The surface this binder covers has two characters. One part is helical, with methionine and leucine side chains set among lysines. The other is a run of loops, where a phenylalanine, a proline and a tyrosine sit close to more lysines, with a small serine and aspartate corner off to one side. It belongs to a DinB family protein from Bacilli, and the binder is a minibinder of 93 residues.

The target chain reads: MSPLKQFNLARTSLITFIQDLDKDSLDHVSKFFDNTIRWHIGNSLLMDEKLLFVSQKKSQKIPEEYAELFSSDVNVSDWSIEAPSLEQLIEDLINQQNRINSFDELFWKSNVKFKAPYGHIETHGDLLIMLSHREAELLGKIKAMKQVFDAK

The starting binder reads: MRRFTPEEFWEEVYALMTPREQRRADRKMRKYGIGPDQRPNFLSLLFEEYIEDGEFVVTDEDIEEIVEIVLALLDMAPDGFDYADWAERERRR

Modelled complex:
Amino acid sequence: MSPLKQFNLARTSLITFIQDLDKDSLDHVSKFFDNTIRWHIGNSLLMDEKLLFVSQKKSQKIPEEYAELFSSDVNVSDWSIEAPSLEQLIEDLINQQNRINSFDELFWKSNVKFKAPYGHIETHGDLLIMLSHREAELLGKIKAMKQVFDAK
Amino acid sequence: MRRFTPEEFWEEVYALMTPREQRRADRKMRKYGIGPDQRPNFLSLLFEEYIEDGEFVVTDEDIEEIVEIVLALLDMAPDGFDYADWAERERRR
């Protein structure tokens, strides 16, 4: 049983919502959220890349400078280099989605080399389900951030 | 291959974090109830596949991967995560 259905639902839903956001909403700073929508999109991309491709570093395809922008300890107020455009982030999300869909059933059934402190993660498929859940939760947060921006 | 006791391995992994990463990890571990004396055991539970005869047996590449995985897992833990509960369940498995 492939976990890809859950991931593709989450990723396609995210892309569909963010593709029409303007710069003002994307970069809006509010007292209700610690970071911006742009940062959250990049963080999701980076975390999925790090965890799914950690043992396949030569297969990692996102720019190394994204770690300086989107690591969980980074706030947009700390940015010292130019962040990617929304169009670039969407391209990166689509390319990552394509790479994830290219793995076969044997990969998803194979074990990860760590135990997560939450959930029952034993296989790469379990990991993908967890990441899909996280991304769906993220989309809900992004929608709320957009609502806050619109109400201002 | 390099061999480490759990205490030595935690020190190695932590030393490879940047100062900013160390501060973030410390904050997260406090939030989750992982005291300083429990951090080697936390790492042992996460990565028991690398343990032979009570010691970590790892390559330098493994260590790099483990640093990244630890930081990501600390960042992604849900708000209600409690280390004592998780560690107890792992002892029963």

Every structure and every outcome I describe is computed, and no experiment has confirmed any of them.

In the starting model, binder helix 4 lies at the center. Its A72 and M76 meet the target's L51, and its L73 meets the target's F114, A116 and P117. On binder helix 3, F47 packs against the target's F114, and E48 pairs with the target's K115. On binder helix 2, R20 and R24 reach the target's D73. This design is the first current lead, and each variant is compared with the lead of its moment.

The first edit is M76L. In binder helix 4, M76 touches the target's L51, M130, L131 and R134. Consider M76L, which is predicted to leave binding about where it was, so the lead stays. L76 keeps only R134, while the binder's F81 gains the target's Y118. That gain may offset the lost packing.

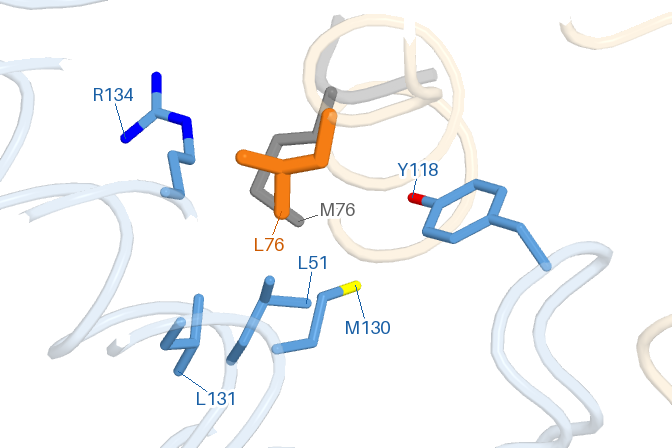
M76L in close-up, with the old side chain gray, the new one orange, and the target's L51, M130, L131 and R134 among the residues in blue. Only one of the repeated predictions is pictured each time, with dashes for its possible hydrogen bonds; the description keeps to bonds found in a majority of the models.

Next, A72L, also in binder helix 4, where A72 makes one small contact with the target's L51. Introducing A72L into the binder raises its predicted affinity for the target, and this variant becomes the current lead. L72 now packs on the target's M47, K50 and L51. The likely reason is size: a larger nonpolar side chain covers more of this patch. Nearby, the binder's E68 gains a salt bridge with the target's K57.

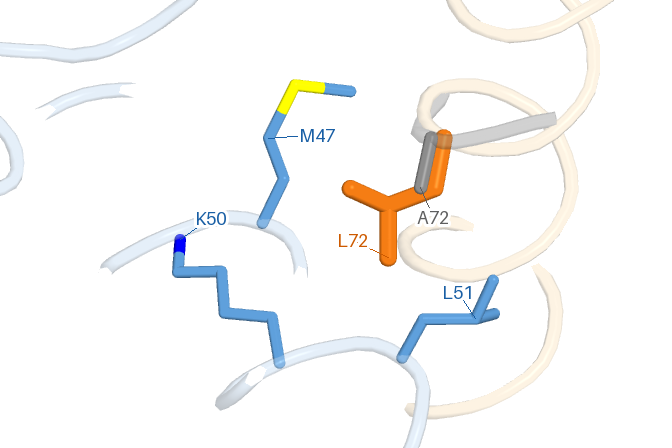
A72L beside the target's M47, K50 and L51.

The next edit is R93N, in the binder's C-terminal loop. In the current lead, R93 sits near the target's K115, positive beside positive. As for R93N, the binder ends up with predicted binding about as good as before, and the lead is unchanged. N93 makes no lasting contact with the target. Removing a like charge might help, but any benefit here seems too small to register.

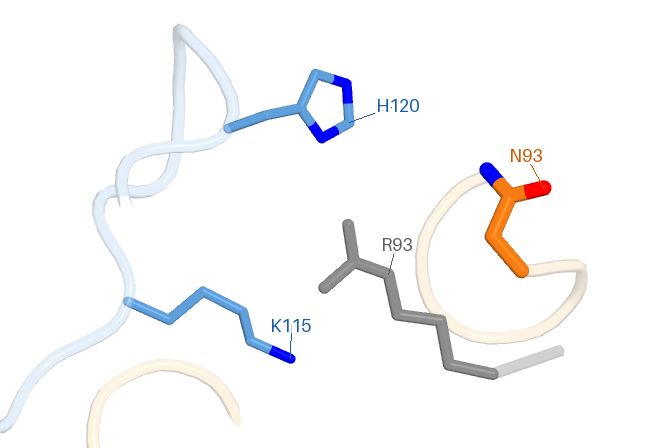
R93N near the target's K115 and H120.

Now a pair, I69T/W86F. In binder helix 4, I69 packs on the target's V54 and F114; in binder helix 5, W86 packs on the target's P117. Applied to the current lead, I69T/W86F is predicted to favor binding, and both edits carry forward. T69 keeps F114 but gives up V54, and F86 keeps P117. Elsewhere, the binder's L73 reaches the target's L51 and its R89 reaches H120. Those added contacts may contribute, but nothing here separates the two edits.

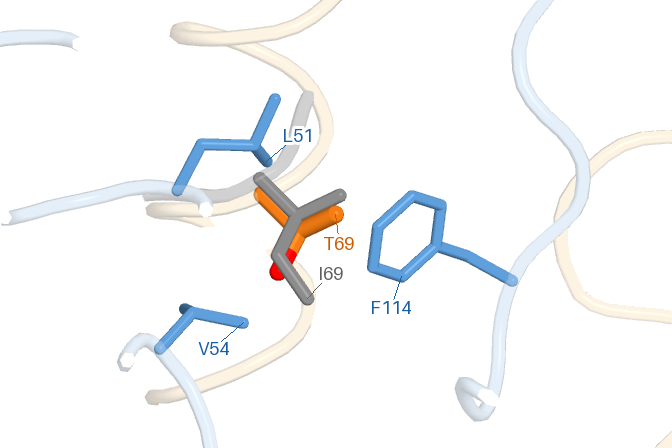
I69T from this pair, with the target's L51, V54 and F114.

The next variant is E65N/L73Y/F86I. In the binder, E65 packs on the target's V54 and S55 and hydrogen-bonds to S55; L73 packs on L51, F114, A116 and P117; F86 packs on P117. Against the target, the E65N/L73Y/F86I variant is predicted to perform far worse than the current lead, which stands. N65 switches to a hydrogen bond with K57. Y73 loses L51 and P117 but gains Y118, including a hydrogen bond from its own backbone. I86 still meets P117. The bulkier, more polar tyrosine may suit this nonpolar spot poorly, though three edits share the result.

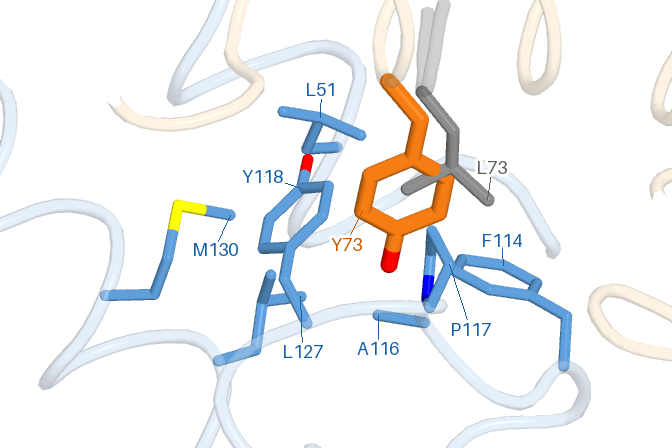
L73Y from this variant, shown with the target's L51, F114, A116, P117 and Y118.

Then L72M/F86L. The binder's L72 covers the target's M47, K50 and L51, and its F86 rests on P117. Consider L72M/F86L, which is predicted to worsen binding; the lead holds. M72 keeps K50 and L51 but drops M47, and L86 keeps P117. The binder's M76 also loses its backbone hydrogen bond to the target's R134. Methionine is nonpolar too, so the lost contacts may matter more than polarity, but the edits are not separated.

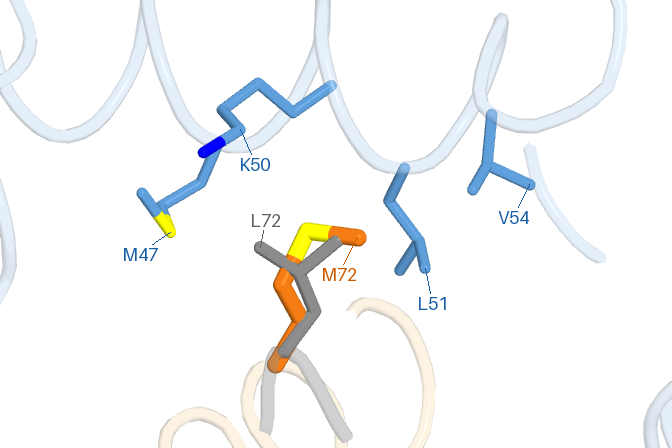
L72M from this pair, against the target's M47, K50 and L51.

E49V/M76L comes next. In binder helix 3, E49 only grazes the target's K113. M76 now packs on the target's M47, L51 and R134, and its backbone hydrogen-bonds to R134. Introducing E49V/M76L into the binder keeps its predicted affinity for the target about the same, so neither edit is kept. V49 packs on K113, and L76 repeats all of M76's contacts. The binder's R89 lets go of H120, which may cancel what V49 adds.

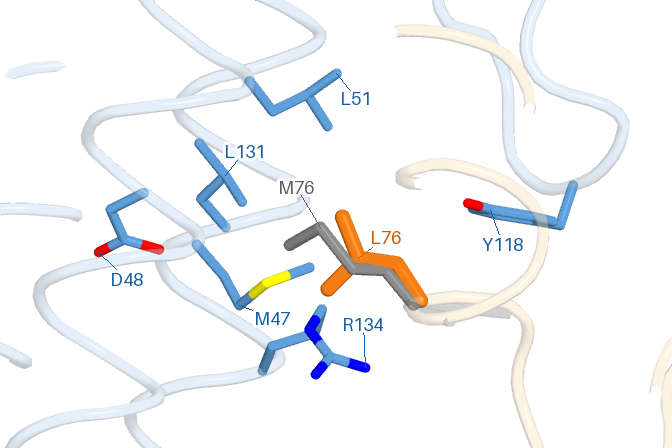
M76L from this pair, with the target's M47, L51 and R134 among the residues drawn.

The next variant is T69I/L72A/A77L. The binder's T69 packs on the target's F114, L72 on M47, K50 and L51, and A77, in the loop after helix 4, on Y118. As for T69I/L72A/A77L, the binder ends up with worse predicted binding, and the lead stays. I69 regains V54, and L77 adds P117, but A72 is back to L51 alone. The binder's E65 also loses S55. Shrinking the side chain at 72 is a plausible cause, given what A72L does by itself.

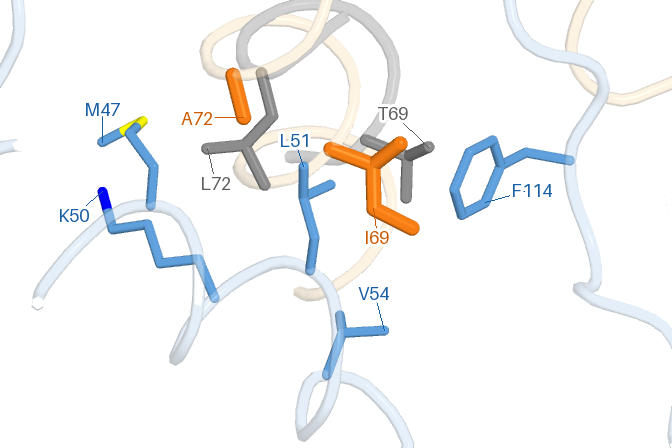
T69I and L72A, near the target's M47, K50, L51, V54 and F114.

Now R20K/Y50D/D75H. In the binder, R20 forms salt bridges with the target's D73 and D78, and its side chain hydrogen-bonds to the backbone of D73. Y50 packs on K113; D75 packs on and hydrogen-bonds to S72. Applied to the current lead, R20K/Y50D/D75H is predicted to disfavor binding, and none of it is kept. K20 still packs on D73 but loses the polar bonds. D50 makes no steady contact, while H75 keeps S72 and adds M47. The thinner polar and packing contacts at 20 and 50 may explain the drop.

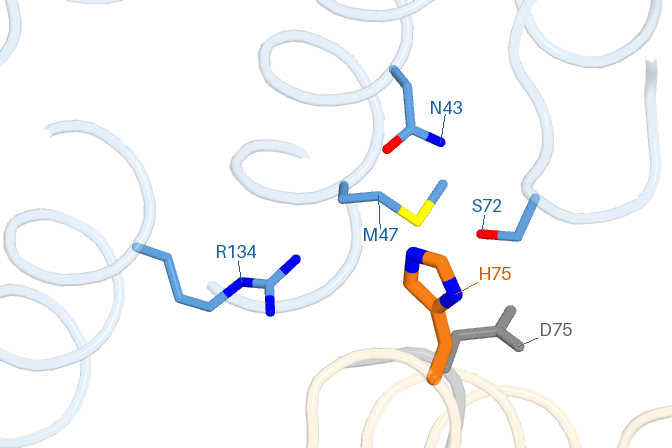
D75H from this variant, near the target's M47 and S72.

R20K returns in R20K/L72N/A77V. The old contacts are those just described: the binder's R20 at the target's D73 and D78, L72 at M47, K50 and L51, and A77 at Y118. Against the target, the R20K/L72N/A77V variant is predicted to perform far worse than the current lead, which remains. K20 again keeps only packing on D73. N72 loses K50, and V77 adds P117. The binder's E68 also loses its salt bridge with K57. A polar asparagine in a greasy patch is a likely contributor, not a proven one.

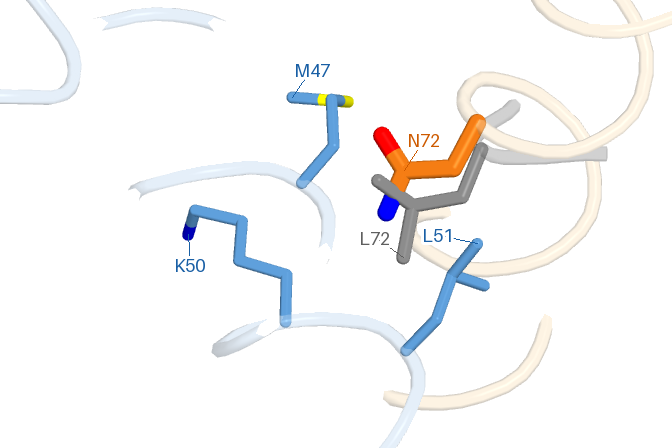
L72N from this variant, with the target's M47, K50 and L51.

Next, F47K/E48Q, on binder helix 3. F47 packs on the target's F114, and E48 forms a salt bridge with K115. Consider F47K/E48Q, which is predicted to worsen binding by a wide margin; the lead is unchanged. K47 hardly reaches K113 or F114, and Q48 hardly reaches K115. The likely reason is charge and polarity: one edit brings a positive charge toward lysines, and the other removes a negative one.

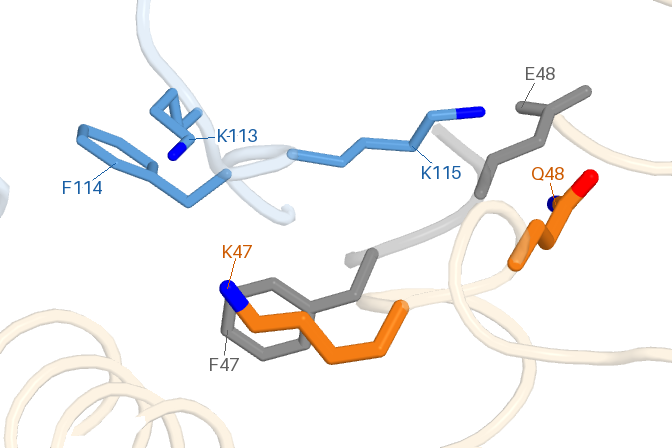
F47K and E48Q beside the target's K113, F114 and K115.

Now M76L alone, on the current lead. M76 packs on the target's M47, L51 and R134, with its backbone hydrogen-bonded to R134. Introducing M76L into the binder lowers its predicted affinity for the target, so M76 stays. L76 shows the same contacts as M76, so they do not explain the loss. The binder's R24 does trade its contacts with S72 for a salt bridge with D73.

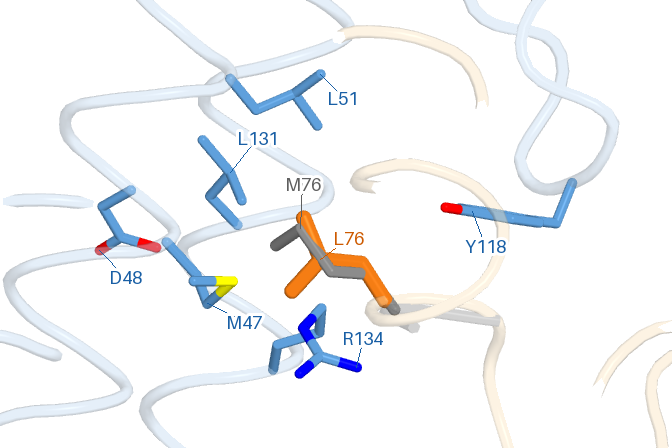
M76L on its own, near the target's M47, L51 and R134.

The next variant is F4L/E49V/F81I. The binder's F4 has no steady contact with the target, E49 just grazes K113, and F81, in the loop before helix 5, packs on P117. As for F4L/E49V/F81I, the binder ends up with better predicted binding, and all three edits enter the current lead. L4 still touches nothing steadily. V49 packs on K113, and I81 meets both P117 and Y118. Added nonpolar packing at 49 and 81 is the likely reason, though their shares are unknown.

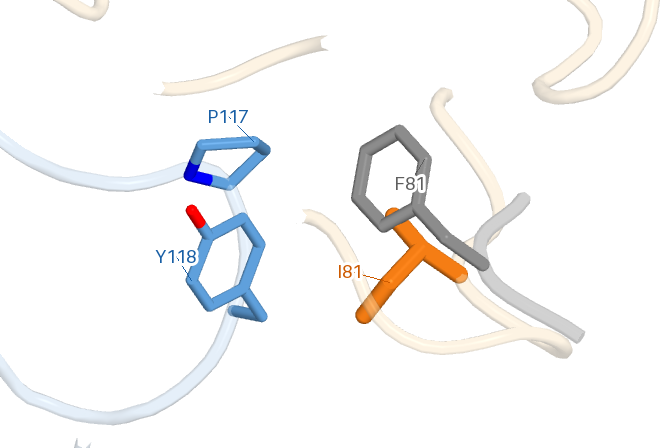
F81I from this variant, against the target's P117 and Y118.

Then L46Y/L72E/I81L. The binder's L46 packs on the target's A116 and shares a backbone-to-backbone hydrogen bond with K115. L72 covers M47, K50 and L51; I81 covers P117 and Y118. Applied to the current lead, L46Y/L72E/I81L is predicted to disfavor binding strongly, and the lead stays. The model does not settle on a trustworthy arrangement, so there are no new contacts to read. A charged glutamate at 72 would fit poorly beside M47 and L51, but that is only one of three edits.

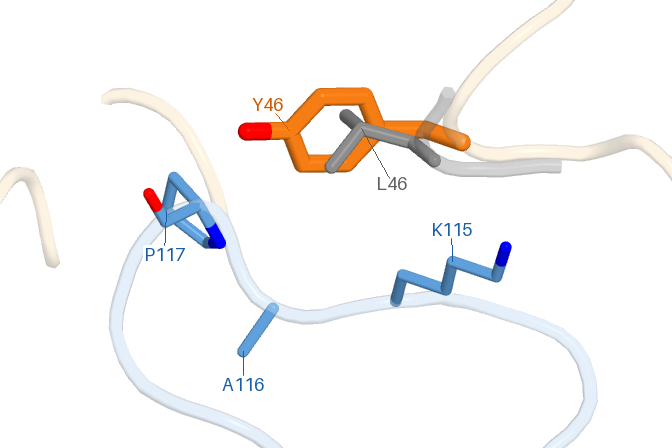
L46Y from this variant, with the target's K115, A116 and P117.

L46F is tried singly. L46 has the contacts just given, with the target's A116 and K115. Against the target, the L46F variant is predicted to perform worse than the current lead, which holds. F46 keeps the backbone bond and packs on K115 and P117, but loses A116, and the binder's I81 loses P117. The larger ring may crowd its neighbor.

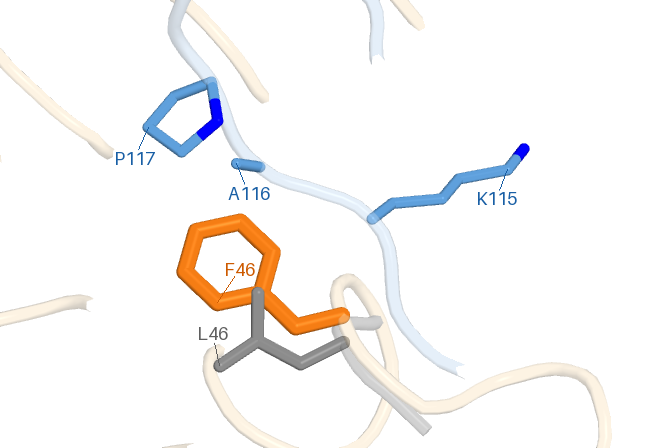
L46F near the target's K115, A116 and P117.

Next, E48L/L72I/L73G. In the binder, E48 pairs with the target's K115, and L72 covers M47, K50 and L51. L73 packs on L51, F114 and A116, with a backbone hydrogen bond to Y118. Consider E48L/L72I/L73G, which is predicted to worsen binding greatly, so the lead is kept. Again no dependable arrangement emerges. Losing the charge at 48 and the side chain at 73 are both plausible causes, and the edits cannot be separated.

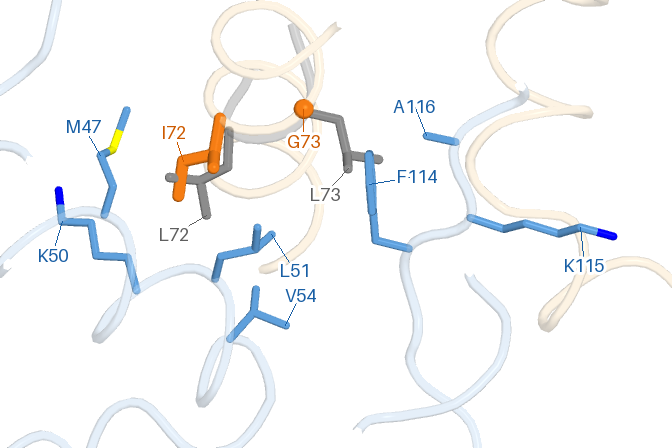
L72I and L73G, with the target's M47, L51, F114 and A116 among the residues drawn.

The overall best is therefore the lead that carries A72L, I69T, W86F, F4L, E49V and F81I. It is predicted to bind far better than the start, and its modelled interface is confident.

The final binder reads: MRRLTPEEFWEEVYALMTPREQRRADRKMRKYGIGPDQRPNFLSLLFEVYIEDGEFVVTDEDIEEIVETVLLLLDMAPDGIDYADFAERERRR

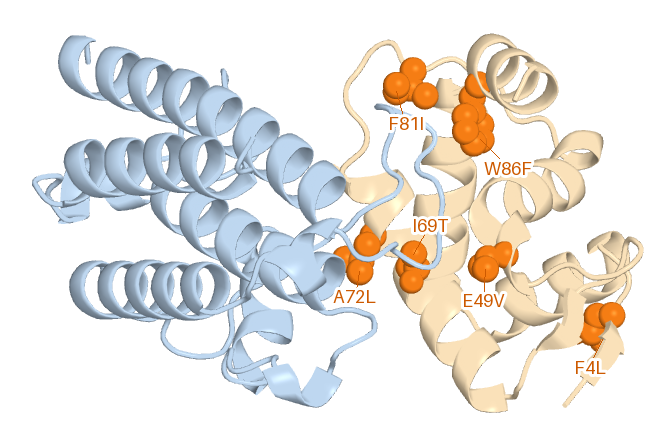
The whole final complex, with the target pale blue, the binder pale orange, and the side chains that differ from the start as orange spheres.

So what does this target want from a binder? The predictions favor a leucine at binder position 72, over the target's M47, K50 and L51. That is the clearest lesson, because A72L wins alone; the methionine, asparagine, glutamate and isoleucine versions all lose, but in company. At 73, leucine looks best kept, with tyrosine and glycine both in much weaker variants. M76 is worth keeping in the later lead, although the same swap is neutral at the start.

Facing the target's loops, the predictions favor leucine over phenylalanine at 46, and F47 with an acidic E48 beside the target's K113, F114 and K115. Valine at 49 and isoleucine at 81 look useful as part of a winning set. So do threonine at 69 and phenylalanine at 86, with the same doubt. At the aspartate corner, arginine at 20 looks safer than lysine.

What to avoid, then, is polar or charged side chains over M47 and L51, added positive charge near the target's lysines, and extra bulk at 46. R93 appears to matter little.